Designing a nanobody against an antitoxin VbhA domain-containing protein

The target is an antitoxin VbhA domain-containing protein, possibly a single domain of it: MSDKLDLEAQWPELFTQLDTKKRRAVVQSFAAAWHEGWKPNREDVENLTDYMRGAIDRPEYERRATETAECQRAAPQDIKTV

The starting nanobody, numbered sequentially rather than by an antibody scheme: EVQLVESGGGVVQPGRSLRLSCAASGFTIEFSTMHWVRQAPGKGLEWIGYIGLLDDTDYNPSLKSLVTISRDDSTNTLYLQMNSLRAEDTAIYYCAKSFGILLFFSLDSDSYYWGKGTLVTVSS

All structures and outcomes here are predicted by a model, not measured in experiments.

What does F99I/I101V/L103I do in the binder's CDR3 loop? It is predicted to boost binding. Ile103 rests against target Tyr61, whereas leucine had no lasting partner. Val101 keeps its contact with target Phe30 and its backbone hydrogen bond to Tyr61 but leaves Asp44, and Ile99 only grazes target Glu36. The new hydrophobic packing may outweigh these losses. This design becomes the parent sequence.

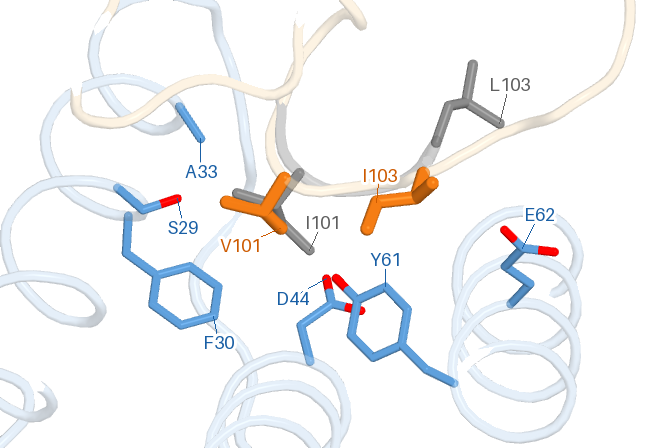
I101V/L103I near target Phe30, Asp44 and Tyr61, with old side chains gray, new ones orange and target residues blue. These views use one predicted model apiece and draw its polar contacts as dashes; the text follows the consensus of the predictions, so the two can differ.

How does F31L/F104D/F105H/Y113W fare? Predicted affinity falls sharply, and no reliable binding pose emerges. In the parent sequence, Phe31 of CDR1 lies against target Arg24, Ala25 and Gln28, while the other three residues make little contact. Losing that aromatic ring is a plausible cause, though it is not tested alone.

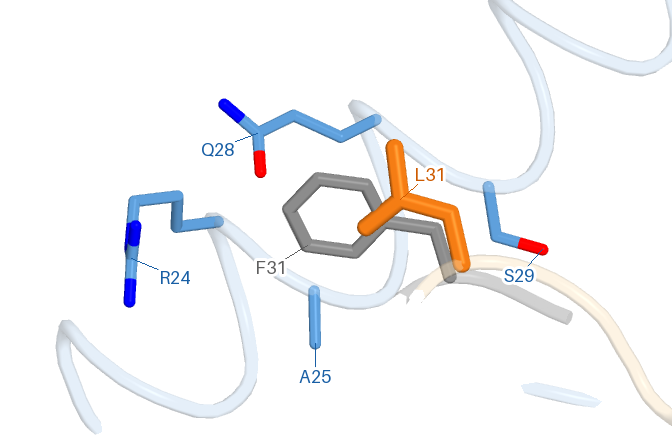
F31L beside target Arg24, Ala25 and Gln28.

What about L54W/D56V/D58Y/F105H, mostly in CDR2? The calculation strongly disfavors it and cannot place the binder with confidence. Leu54 normally sits among target Lys21, Lys22, Ala25 and Met52, where tryptophan may be too bulky. The binder also gives up Asp56, which hydrogen-bonds to target Tyr51, and Asp58, which forms a salt bridge with target Arg58.

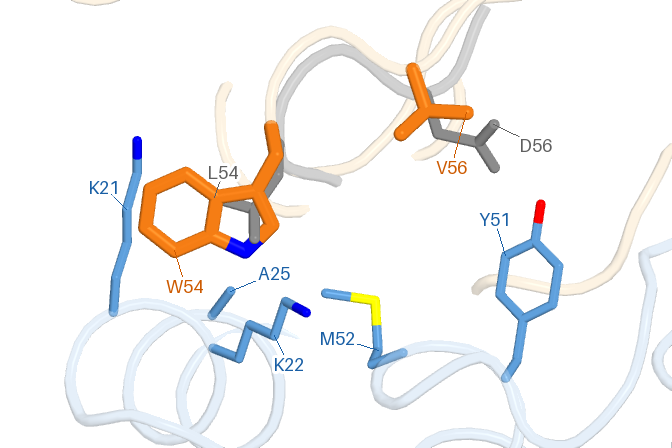
L54W/D56V laid onto the parent sequence's pose, near target Lys21, Lys22, Tyr51 and Met52.

Does F31N/F105I help or hurt? It is predicted to be very harmful. Asn31 keeps target Gln28 but loses Arg24 and Ala25, and the binder shifts position. Residue 105 merely brushes target Glu62 either way, which suggests that a small polar amide at 31 cannot cover the target helix as a ring does.

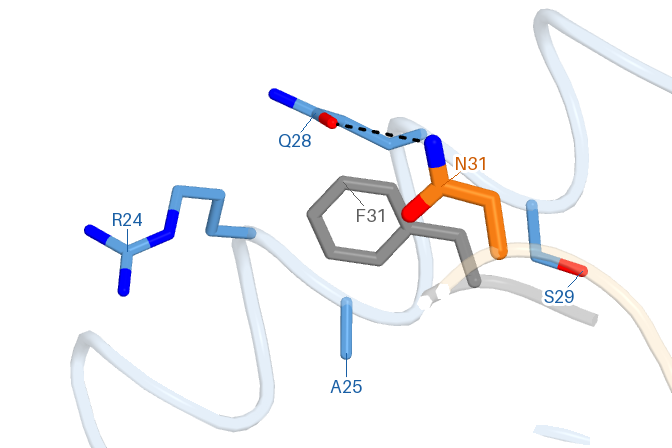
F31N beside target Arg24, Ala25 and Gln28.

What follows from I29L/F104E? Predicted affinity rises greatly. Phe104 has no stable contact in the parent sequence, but Glu104 forms a salt bridge with target Arg58 and meets Glu62 through packing and a backbone hydrogen bond. Nearby, Leu102 settles against target Glu62 and Ile103 against target Tyr51 and Arg58, although Gly100 loses its backbone bond to target Glu36. Residue 29 stays off the interface, so the glutamate is the likelier contributor. Both substitutions enter the parent sequence.

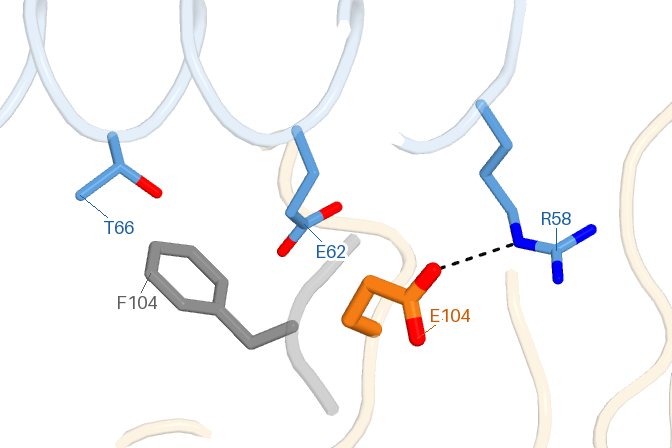
F104E with target Arg58, Glu62 and Thr66.

How do two aromatic residues, G100W/E104Y, affect CDR3? They are predicted to diminish binding greatly. Trp100 reaches target Trp38 and other contacts appear, but uncharged Tyr104 loses the salt bridge to target Arg58 and the backbone bond to Glu62. Binder Leu102 and Ile103 also lose interactions with target Glu62, and Glu30 its salt bridge to target Arg24. The added bulk may displace the loop.

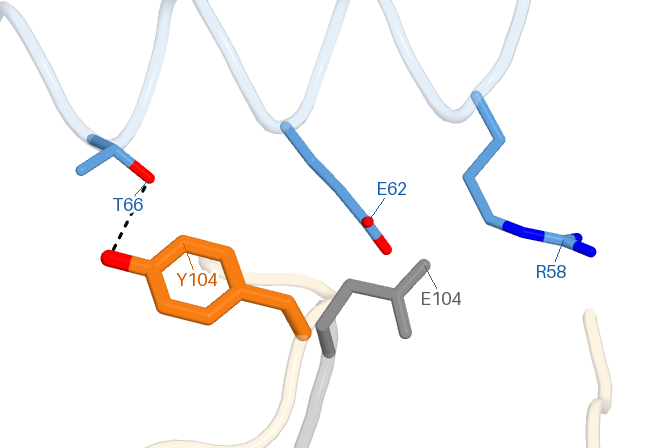
E104Y with target Arg58, Glu62 and Thr66.

What if two CDR2 aspartates become leucines, in D56L/D58L? The change is predicted to be severely damaging, and the pose becomes uncertain. Leucine is branched like aspartate, but its side chain can neither hydrogen-bond to target Tyr51 nor balance the charge of Arg58. This patch appears to need polar partners.

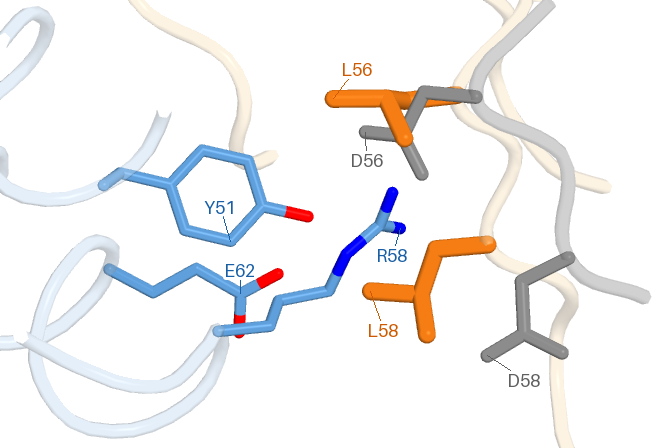
D56L/D58L near target Tyr51 and Arg58.

Where does Y50V/L54M/D58E/I99V lead? To a steep fall in predicted affinity. In CDR2, Val50 cannot make tyrosine's hydrogen bond to target Arg58, and Met54 loses target Lys22 and Met52. Binder Glu58 keeps its charge but not the salt bridge, so length may matter too. Asp56 now pairs with that arginine and CDR3 gains contacts elsewhere, but its hold on target Glu62 loosens.

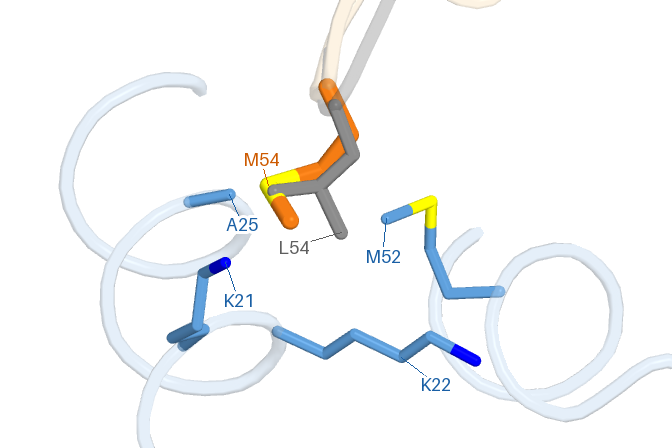
L54M among target Lys21, Lys22, Ala25 and Met52.

What is the effect of T28S/S32N/L107D/S111R? It is favored by the calculation. None of the original residues touches the target steadily, and of the new ones only Asn32, in CDR1, grazes target Ala32. Binder Leu53 gains hydrophobic contact with target Leu48, hinting at an indirect effect, but the contacts do not reveal which substitution matters. All four join the parent sequence.

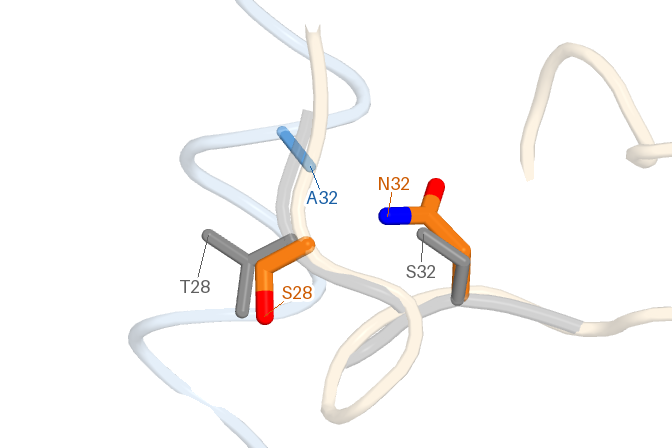
T28S/S32N shown with target Ala32.

How does the calculation judge D56V/L102T? It disfavors the pair heavily. Val56 loses both the hydrogen bond and the packing with target Tyr51. The shorter Thr102 still touches target Glu62 and Ala65 but no longer reaches Thr66. Either loss could count, and the first fits the earlier designs that remove Asp56.

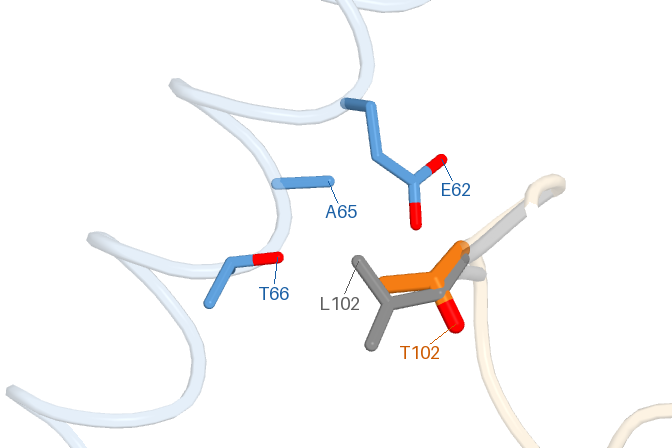
L102T against target Glu62, Ala65 and Thr66.

What happens with Y50E/K97Y/G100H? Predicted affinity falls a long way, with no dependable pose. The design removes Tyr50, which packs against and hydrogen-bonds to target Arg58, and Lys97, which pairs with target Glu36. It also adds a side chain at Gly100, close to that glutamate. These effects cannot be separated here.

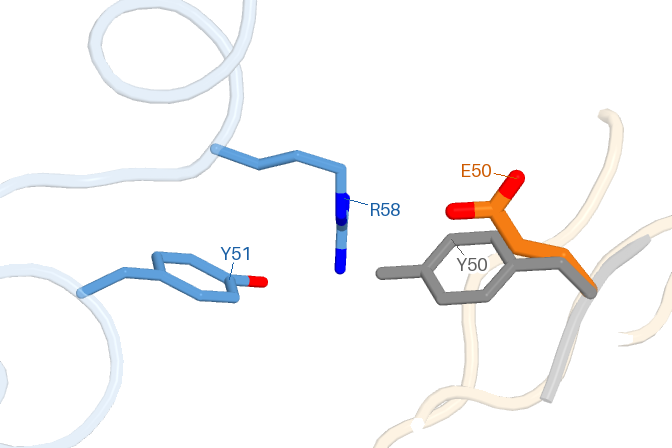
Y50E laid onto the parent sequence's pose, near target Tyr51 and Arg58.

Do two more acids, Y50E/I103D, suit the binder? They are predicted to be highly damaging, leaving the complex poorly defined. Ile103 ordinarily nestles among target Tyr51, Arg58 and Tyr61, and burying an aspartate there is probably costly. A nearby arginine does not seem enough to make acids good replacements for residues that pack against it.

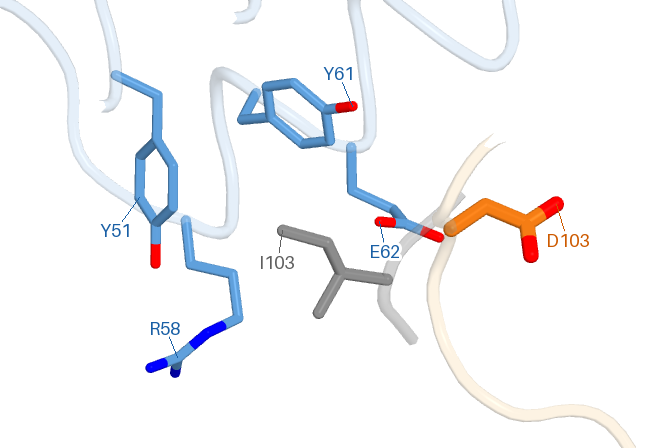
I103D laid onto the parent sequence's pose, among target Tyr51, Arg58 and Tyr61.

And I103R/E104F/S109R? This design is predicted to diminish binding markedly. Arg103 keeps none of isoleucine's steady contacts, perhaps because it is long, charged and repelled by target Arg58. Phe104 touches target Glu62 without the backbone bond, and Arg109 finds no partner. Val101 also loses its bond to target Tyr61, and Leu102 its packing with target Glu62 and Ala65.

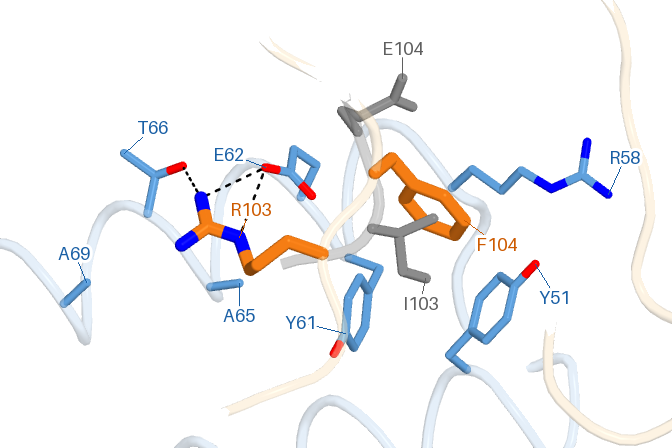
I103R/E104F near target Tyr51, Arg58, Tyr61 and Glu62.

What if I99F/V101I/I103L/E104F restores four starting residues? The reversal is predicted to be very harmful. Contacts at 99 and 101 are unchanged, Leu103 packs with the same partners, and Phe104 even adds target Thr66. Yet residues 103 and 104 lose their backbone bonds to target Glu62, and Leu102 slips off it. These side chains may matter partly through how they position the backbone.

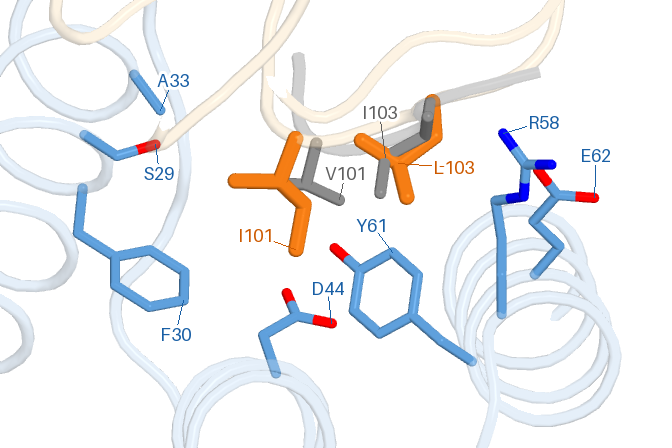
V101I/I103L near target Phe30, Arg58, Tyr61 and Glu62.

Which way does K97L/Y113H move the prediction? Predicted affinity falls, though less steeply. Leu97, at the base of CDR3, cannot replace lysine's salt bridge to target Glu36, while residue 113 skims that glutamate before and after. The missing charge pair is the simplest explanation.

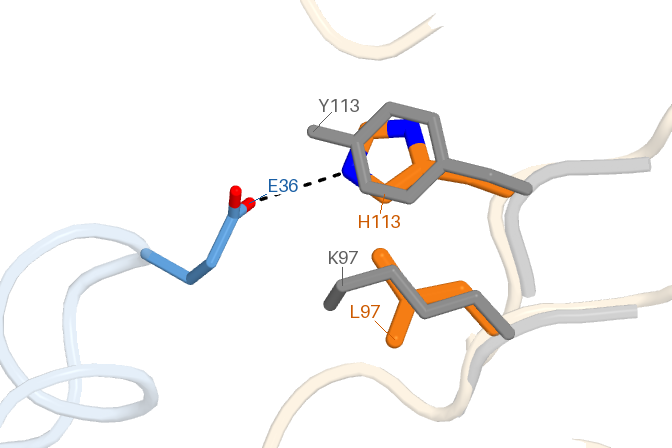
K97L/Y113H beside target Glu36.

What do larger hydrophobic side chains, V101F/I103F, bring? They are strongly disfavored by the calculation. Phe101 adds target Ala33 and Trp38, Phe103 adds packing with target Glu62, and both keep their backbone bonds, while Leu53 loses target Leu48. The contacts hardly explain so large a drop, though the rings may strain the fit.

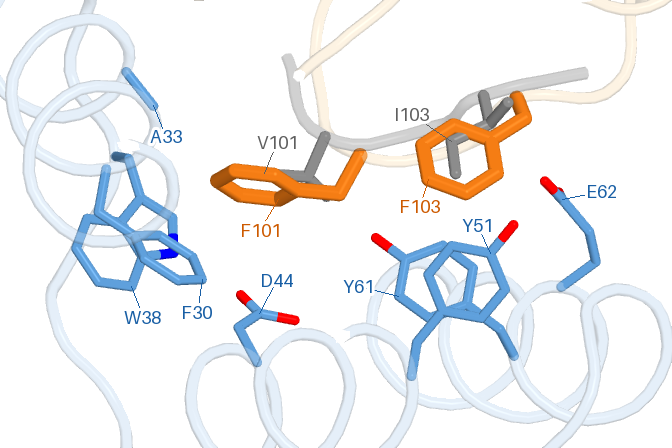
V101F/I103F among target Phe30, Ala33, Trp38, Tyr51 and Tyr61.

How does Y50E/G100H behave with Lys97 left in place? It is predicted to be severely damaging, and no trustworthy pose is found. Keeping the lysine is therefore not enough. Every design that replaces Tyr50 fares badly, pointing to its hold on target Arg58, although crowding at position 100 could contribute.

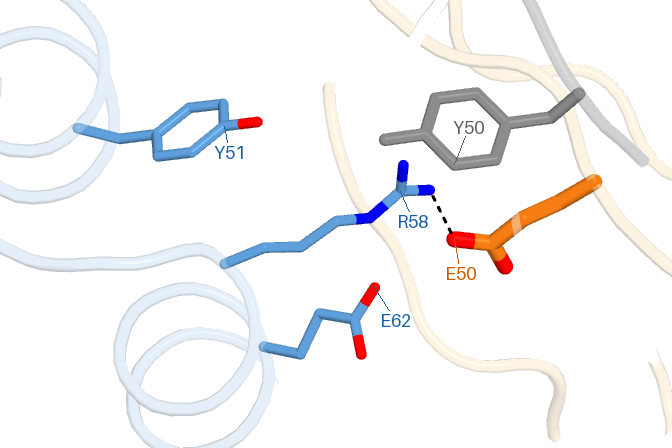
Y50E near target Tyr51, Arg58 and Glu62.

The best design overall carries T28S/I29L/S32N/F99I/I101V/L103I/F104E/L107D/S111R, has a confidently modelled interface and is predicted to bind far better than the start: EVQLVESGGGVVQPGRSLRLSCAASGFSLEFNTMHWVRQAPGKGLEWIGYIGLLDDTDYNPSLKSLVTISRDDSTNTLYLQMNSLRAEDTAIYYCAKSIGVLIEFSDDSDRYYWGKGTLVTVSS

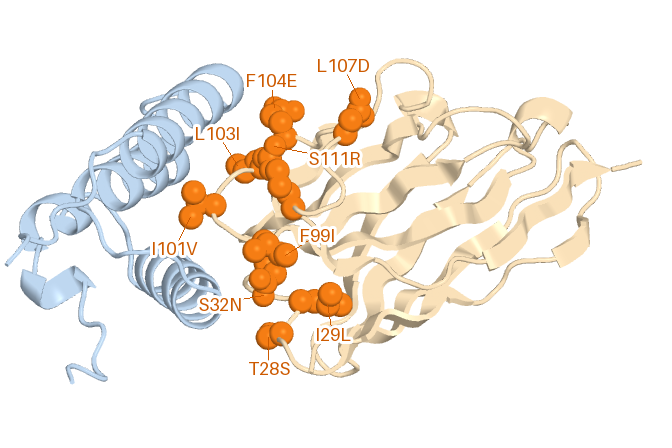
The final complex, with the target pale blue, the binder pale orange and side chains that differ from the start as orange spheres.

So what does this target want? Around its Tyr51 and Arg58, the predictions favor the binder's aromatic Tyr50 and short acidic Asp56 and Asp58. They favor Phe31, Leu53 and Leu54 as hydrophobic cover around target Ala25, with salt bridges from Glu30 to target Arg24 and from Lys97 to target Glu36.

In CDR3, they favor aliphatic Val101, Leu102 and Ile103 followed by Glu104, with the backbone bonded to target Tyr61 and Glu62. In the final model Glu104 lacks its earlier salt bridge and sits near the like charge of target Glu62, so its value may lie in loop placement. Disfavored designs strip polar groups from CDR2, replace Phe31 or Lys97, put charge at 103, or add rings at 100, 101, 103 or 104. Because the substitutions come in groups, each single-position preference remains an inference.